Substitutions in a minibinder against a phospholipase/carboxylesterase/thioesterase domain-containing protein

The target is a phospholipase/carboxylesterase/thioesterase domain-containing protein from unclassified Acidobacteriota.

Target sequence: MPFCGQIFVRMRFLTATFVLLLALPCAAQDVVDSFIGRVYTNAAKQRMPYRLFVPPAYDKDKQYPLVLWLHGAGGAGTNNRAQISGDQIPGTHTWTKPQNQARNPTFVLVPQSPTNWISDGIEVLSPEMLLVLGILDEVRAEFNIDANRIYVAGQSDGGVGTWNVITHRPDLFAAAIALCGAGDPSQAYRLAKVPIWAFHGARDPIIPVAESRKMIAAIRKAGGHPRYTEYRNLAHEIWLPAFTEPDLVGWLFAQHR

Starting binder sequence: MRLREILEMRDEEAIEELRELMREAWEEFRGSGKRSPEAVPAFFRFMYDAYELLQRLERRLER

This is the structural model for those sequences.
Amino acid sequence: MPFCGQIFVRMRFLTATFVLLLALPCAAQDVVDSFIGRVYTNAAKQRMPYRLFVPPAYDKDKQYPLVLWLHGAGGAGTNNRAQISGDQIPGTHTWTKPQNQARNPTFVLVPQSPTNWISDGIEVLSPEMLLVLGILDEVRAEFNIDANRIYVAGQSDGGVGTWNVITHRPDLFAAAIALCGAGDPSQAYRLAKVPIWAFHGARDPIIPVAESRKMIAAIRKAGGHPRYTEYRNLAHEIWLPAFTEPDLVGWLFAQHR
Amino acid sequence: MRLREILEMRDEEAIEELRELMREAWEEFRGSGKRSPEAVPAFFRFMYDAYELLQRLERRLER
Repeated sequence: MPFCGQIFVRMRFLTATFVLLLALPCAAQDVVDSFIGRVYTNAAKQRMPYRLFVPPAYDKDKQYPLVLWLHGAGGAGTNNRAQISGDQIPGTHTWTKPQNQARNPTFVLVPQSPTNWISDGIEVLSPEMLLVLGILDEVRAEFNIDANRIYVAGQSDGGVGTWNVITHRPDLFAAAIALCGAGDPSQAYRLAKVPIWAFHGARDPIIPVAESRKMIAAIRKAGGHPRYTEYRNLAHEIWLPAFTEPDLVGWLFAQHR
Repeated sequence: MRLREILEMRDEEAIEELRELMREAWEEFRGSGKRSPEAVPAFFRFMYDAYELLQRLERRLER
């Protein structure tokens, strides 16, 4: 049963208790498709909304994996909804399906950028991504998240964000799924030990397939063993085929730092 | 070349020119460094509009 956190505060000459009770949050939450709506605020008062899926029957004494989803352009905004809607559904809802939760209970974390993930370019972590890392820290402080099973996935500019964050924090992620993205091949040596499955359409006119090919080649040259699936006859929209790949879910949750 | 000029071409030529325009735009974007936060969504909006046009032209050729 959801709780309603009411705190009674009695003041000696003022019955402000009634006012404080009206200001106290009720347990009722903003929930869409079992994703709880939240807003992160850092010390500098910068804000980022996010959606959080908590595994059913969550037990604080057990450690759980977490999937971080970095949305594409269709998920951008400030409404804290678009990032789990429309073309973002395969990347957010694959993990929350009851059969997948039964086999691999996991958190799913979906921050929403108003714009993108790479404002400062791909050579550094941009302010948007620093907020994502802050959200991840806050969620890890609240829930029993297994540090060795934190995963990241994203599509389109979220795929660019995925390459970006694993390149700068290869220590943080146990595996990544990069969909139709682009990375920095000169830094691919940092990814040699990161399990990666990348996906791209050969005919993609938005982000050229060469971007994934370059990353995969550079990681392999550095001694890494990334998986790569290229759809010969597809263009940009490859996320539904990717998330129906029969080995994808099992592959991801088998990865451990 | 502007998107409106492409709309006046024959469908096969328009497809080729649009793909080249998009490739050139990606190369310019890829080669830039730090940019305003608004420049990234503006770039992707342009690319998605161009992509939608490309898909429409390709469907017309199939008829």

Every binding outcome here, like the structure it rests on, is computed rather than measured.

1. The model says M22→T + F29→Y greatly weakens the interface relative to the starting design. Both positions lie in the binder's helix 2. M22 rests against target P205 and I206, whereas the shorter threonine makes no lasting contact. F29 lies against target I118, and tyrosine trades this for a hydrogen bond to target D157. Lost nonpolar packing is a plausible cause, though the blame cannot be divided between the substitutions. The starting design remains the incumbent, the best so far.

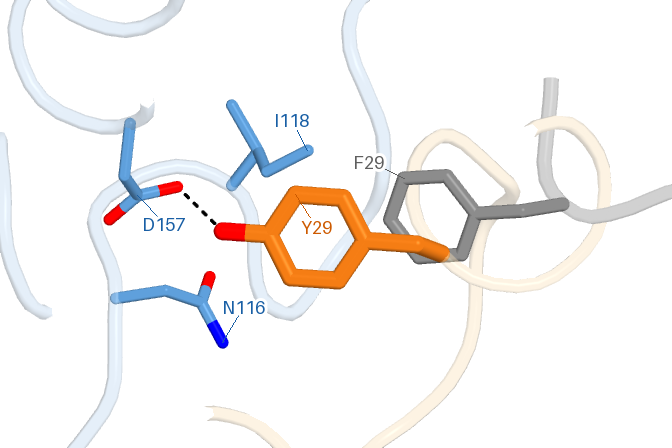
F29→Y near target N116, I118 and D157, with the old side chain gray, the new one orange and target residues blue. The close-ups each come from a single predicted structure, whose polar contacts are dashed; some don't hold up in repeat predictions, and the text doesn't count them.

2. As I read the prediction, M47→W is a large loss for binding. M47, in the binder's helix 3, sits against target I206. With tryptophan there, the binder cannot be placed reliably, so there are no new contacts to interpret. A rigid double ring may simply not fit where a flexible methionine does.

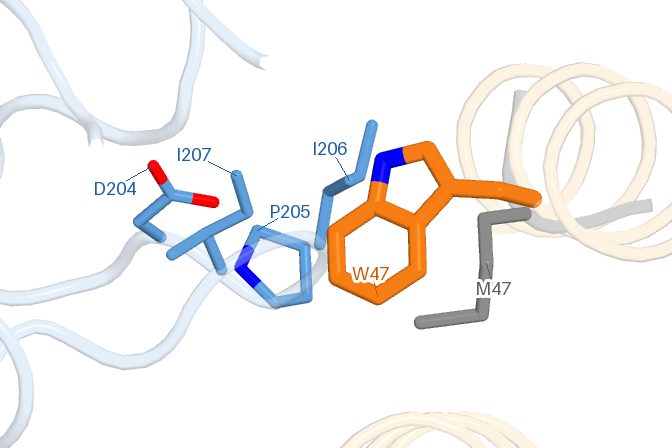
M47→W, with the variant laid onto the earlier design's pose, beside target D204, P205, I206 and I207.

3. With P37→W + E58→Y installed, the design is expected to be a far inferior binder. In helix 3, the backbone of P37 hydrogen-bonds to target N116, and E58 forms a salt bridge with target R203. Neither aromatic replacement finds a steady partner, and the binder's loop residues K34 and R35 let go of target D120 and S119. Contacts thus fail at both ends of the helix, and either substitution could be responsible.

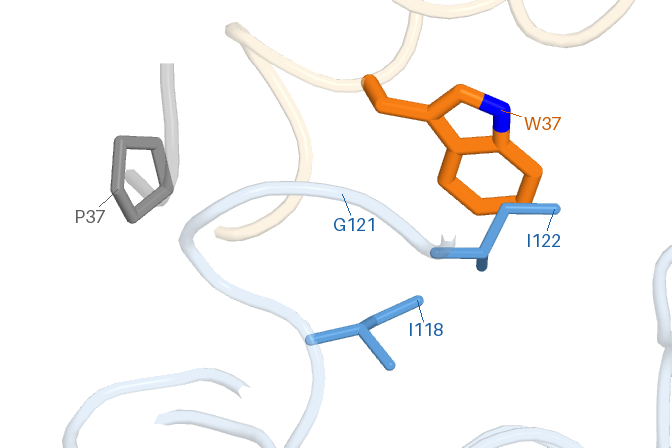
P37→W, with the old binder laid onto the new pose, near target I118, G121 and I122.

4. For the M22→S + M47→W variant, the computed verdict is strongly detrimental. In the incumbent both methionines touch target I206, and M22 also touches target P205. The variant has no trustworthy placement. Since M47→W did the same alone, we learn little about serine at position 22.

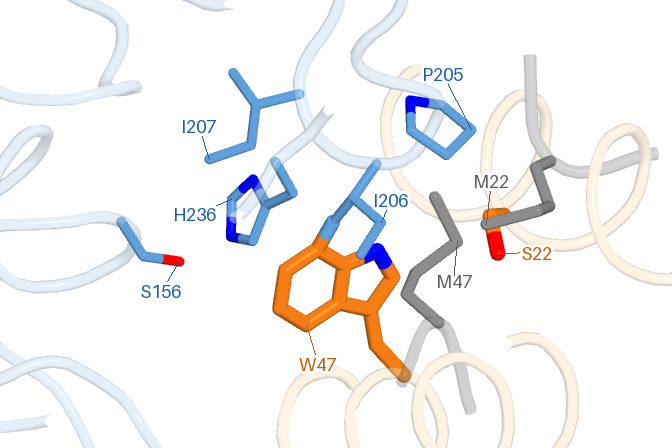
M22→S + M47→W with target S156, P205, I206, I207 and H236.

5. The model says R35→K leaves the interface about as strong as before. This binder loop residue makes a backbone-to-backbone hydrogen bond with target S119, which lysine preserves along with the positive charge. Binder R30 also picks up a contact with target I122. A bond between main chains can plausibly tolerate a conservative side-chain swap, but without a gain the incumbent stays.

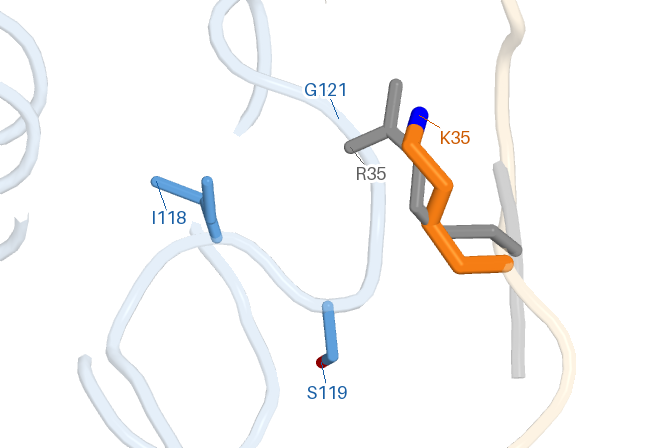
R35→K beside target I118, S119 and G121.

6. The way I see it, G31→A is a predicted gain for binding. Neither residue at this helix 2 position has a steady contact with the target, so contacts do not explain the result. Alanine favors a helix more than glycine does, and may steady the segment carrying binder F29 and R30. This design becomes the incumbent, and A31 is carried forward.

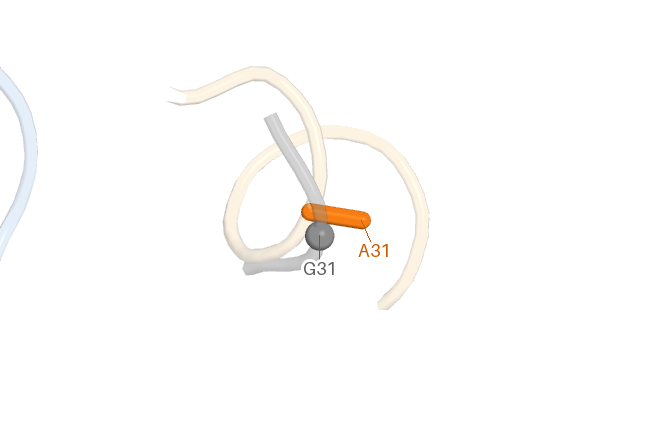
G31→A, with no target residue close enough to be drawn.

7. With R19→Q + M22→A in place, the binder is predicted to be much poorer than the incumbent. In helix 2, glutamine removes a positive charge close to target R203 and lies against target P205. Alanine meets target I206 and P208, where the incumbent's methionine meets P205. The whole binder shifts, and its W26 loses a hydrogen bond to target E211. Designs 1 and 4 also shorten M22 and fare badly, suggesting that its length helps seat the helix, although none of these changes it alone.

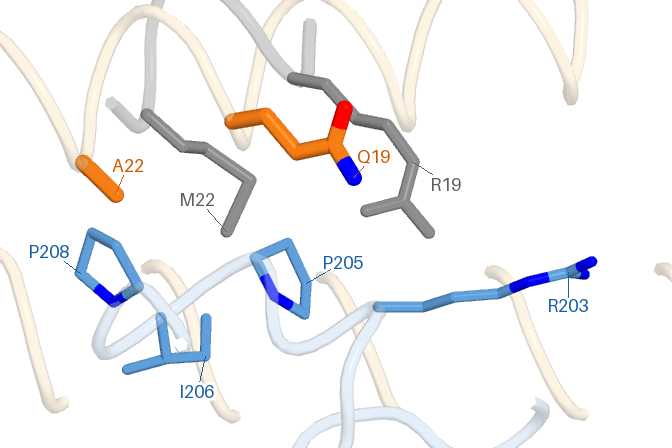
R19→Q + M22→A with target R203, P205, I206 and P208.

8. The computed verdict on R19→W + Y51→Q is beneficial. In helix 2, tryptophan replaces the like-charge pairing with target R203 by packing across target R203, D204 and P205. In helix 3, glutamine gives up tyrosine's packing against target A235, H236 and E237, but still touches target P205 and I206 and hydrogen-bonds to E237 and the H236 backbone. Exchanging repulsion for a broad contact is an attractive explanation, yet neither substitution is tested alone. Both join A31 in the new incumbent.

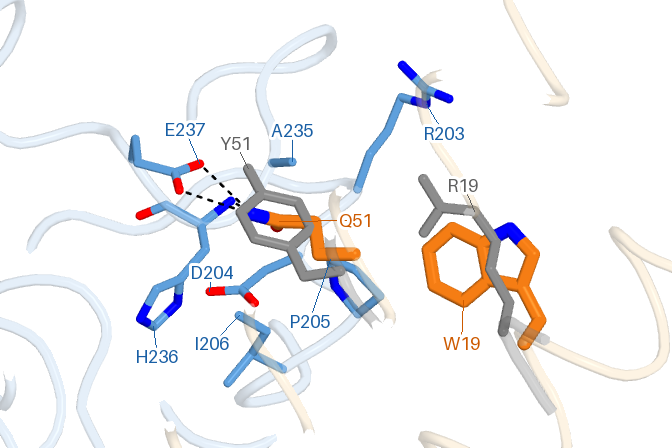
R19→W + Y51→Q among target R203, D204, P205, I206, A235, H236 and E237.

9. According to the model, W26→F weakens the interface. From helix 2, W26 lies against target A182, I207, P208 and E211 and hydrogen-bonds to E211. Phenylalanine keeps most of that packing, but it no longer reaches A182 and has no ring NH to donate. Binder M22 also loses target I206. Both ring size and the hydrogen bond could matter, and W26 is kept.

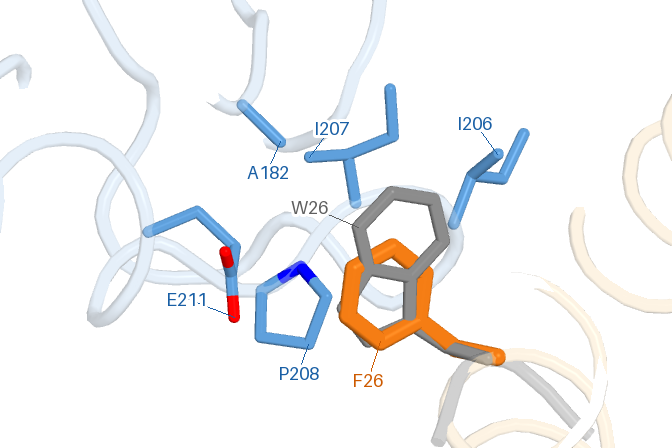
W26→F with target A182, I206, I207, P208 and E211.

10. I read R35→P as a large loss for predicted binding. In the incumbent, this loop arginine rests on target S119 and hydrogen-bonds to the backbones of target I118 and S119. Proline only grazes those residues and target G121. It lacks a backbone NH and restricts the shape of the loop, which would explain why the pairing with S119 survives lysine but not proline.

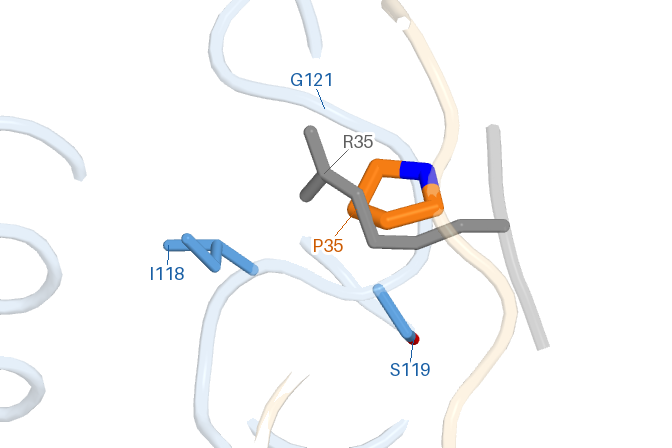
R35→P beside target I118, S119 and G121.

11. With P37→D installed, the design is expected to be an inferior binder. Early in helix 3, P37 touches target T115 and makes a backbone hydrogen bond to target N116. Aspartate keeps neither interaction and brings a negative charge close to target E128. Lost contact and added repulsion probably both contribute.

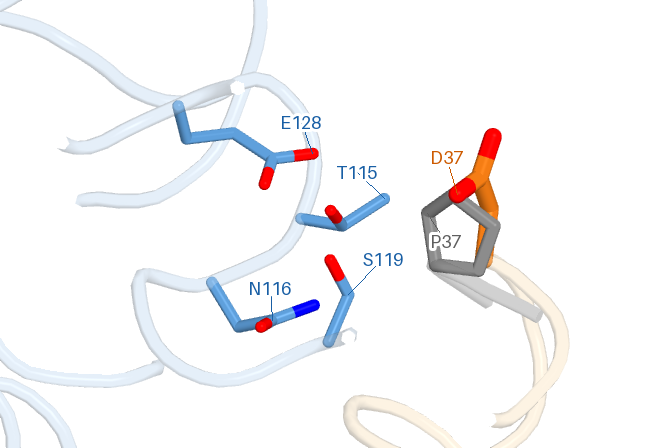
P37→D near target T115, N116, S119 and E128.

12. For M47→Y, the modelled verdict is severely detrimental. The incumbent's helix 3 methionine touches target I206, while the tyrosine variant yields no dependable binding arrangement. Tryptophan behaved the same way, so the likely lesson is that the space beside I206 suits a slender, flexible side chain and has too little room for a large ring.

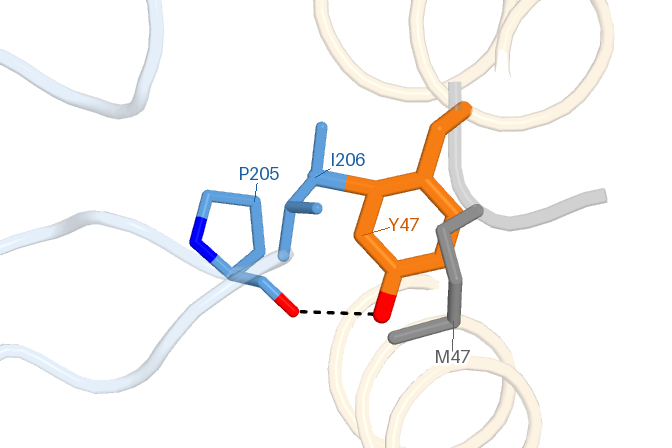
M47→Y beside target P205 and I206.

13. The model says R30→D sharply weakens the interface. From helix 2, R30 forms salt bridges with target E123 and E211, hydrogen-bonds to the backbone of target G183, and lies along target I122 and E211. Aspartate loses all of this and sets its own negative charge near E211. Binder F29 and K34 also part from target I118 and D120. This acidic patch appears to call for a long, positively charged partner.

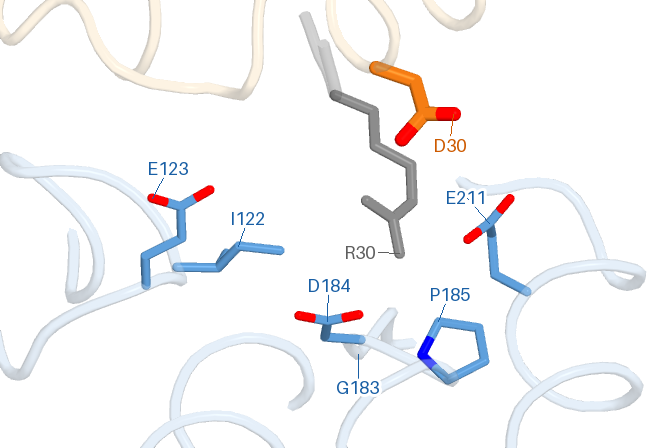
R30→D among target I122, E123, G183, D184, P185 and E211.

14. As I see it, L54→F is a major predicted loss for binding. L54 in helix 3 rests against target P205, but phenylalanine, though larger and still hydrophobic, holds no steady contact. The effect reaches helix 2, where binder W19 loses target R203 and D204 and binder M22 loses target I206. The ring may disturb how the two helices fit around this target loop.

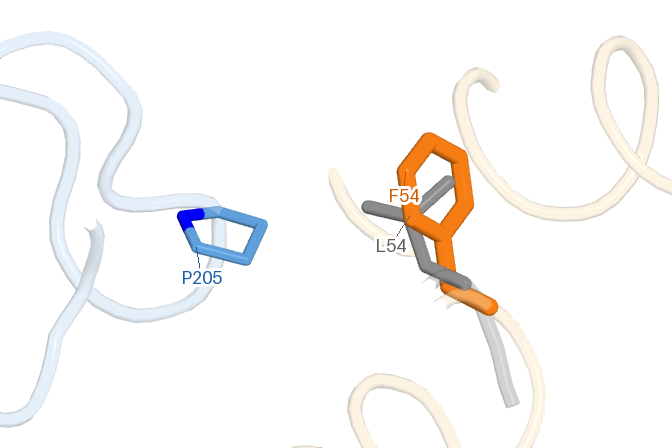
L54→F beside target P205.

15. With Q55→L in place, the design is predicted to be a roughly equivalent binder. This helix 3 glutamine hydrogen-bonds to target E237 in the starting design, but in the incumbent it only brushes target A235 and E237. Leucine just brushes A235. There seems to be little to lose or gain in this exchange, and the incumbent keeps Q55.

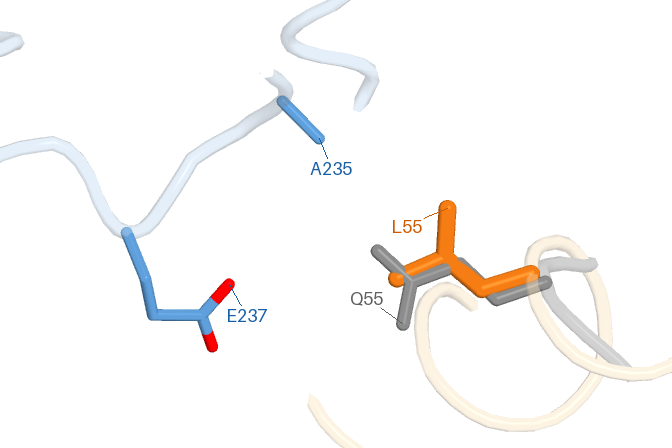
Q55→L near target A235 and E237.

16. The computed verdict on Y48→I is inconsequential. Y48 in helix 3 contacts target I206 and H236 and hydrogen-bonds to H236, whereas isoleucine makes only glancing contact with I206. The contacts do not explain why this costs so little, a reminder that a visible hydrogen bond need not contribute much. The incumbent keeps Y48.

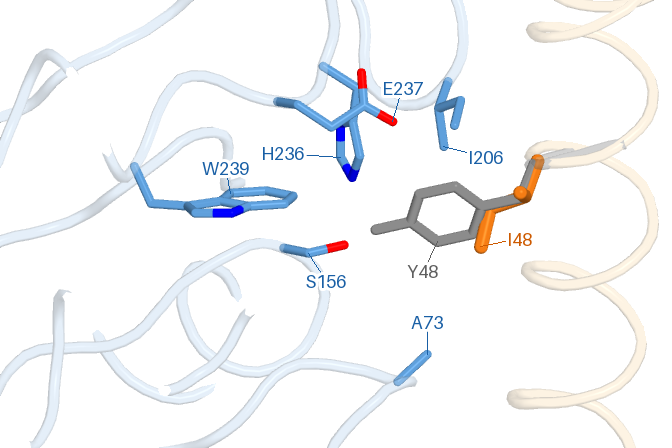
Y48→I with target A73, S156, I206, H236, E237 and W239.

17. The model says W26→Y weakens the interface. Like the helix 2 tryptophan, tyrosine touches target I207, P208 and E211 and hydrogen-bonds to E211. Like phenylalanine, however, it misses target A182, and binder M22 again loses target I206. Binder R30 also loses its packing against target I122 and E211. Since keeping the hydrogen bond is not enough, the size and shape of tryptophan's ring probably matter.

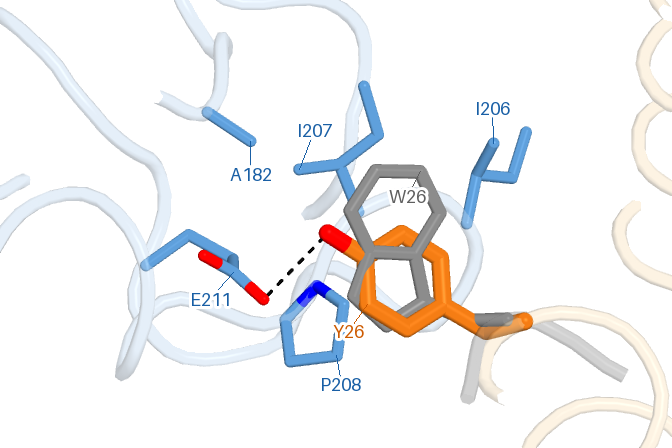
W26→Y with target A182, I206, I207, P208 and E211.

The best design overall is design 8, which carries R19→W + G31→A + Y51→Q. It is predicted to bind far better than the starting design, and its interface is modelled with confidence.

Final binder sequence: MRLREILEMRDEEAIEELWELMREAWEEFRASGKRSPEAVPAFFRFMYDAQELLQRLERRLER

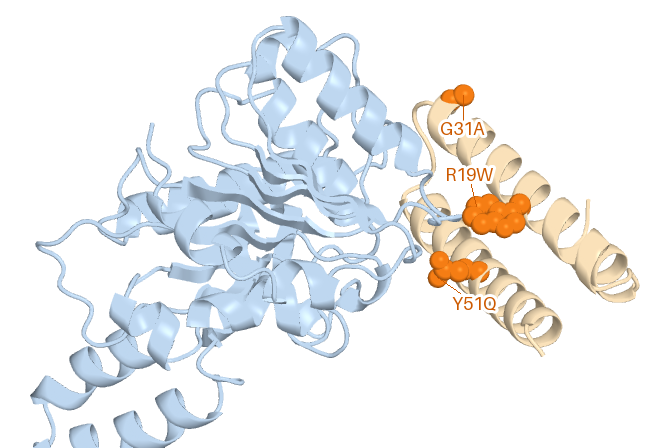
The whole final complex, with the target pale blue, the binder pale orange and the side chains that differ from the start as orange spheres.

What does this target want from a binder? The predictions favor closely fitted, mostly nonpolar packing around the target loop from R203 to P208, supplied by binder M22, W26, F44, M47 and L54. Shape appears to count as much as hydrophobicity. Position 26 prefers tryptophan to smaller aromatic rings, while positions 47 and 54 prefer methionine and leucine to the aromatics tried there. A long side chain at 22 looks desirable, though only paired substitutions support this, and F44 is untested.

Around that core, the predictions favor binder R30 facing target E123 and E211, arginine or lysine at 35 with a backbone able to pair with target S119, and proline at 37 beside target T115 and N116. They also favor binder W19 and Q51 taken together, and helix-friendly alanine at 31 despite its lack of steady target contact. Binder E58 pairs with target R203, although its own contribution is not isolated, while positions 48 and 55 tolerate the aliphatic replacements tried. The changes to avoid, on these predictions, are large rings at 47 or 54, a smaller ring at 26, proline at 35, and a negative charge at 30 or 37, where the target already presents glutamates.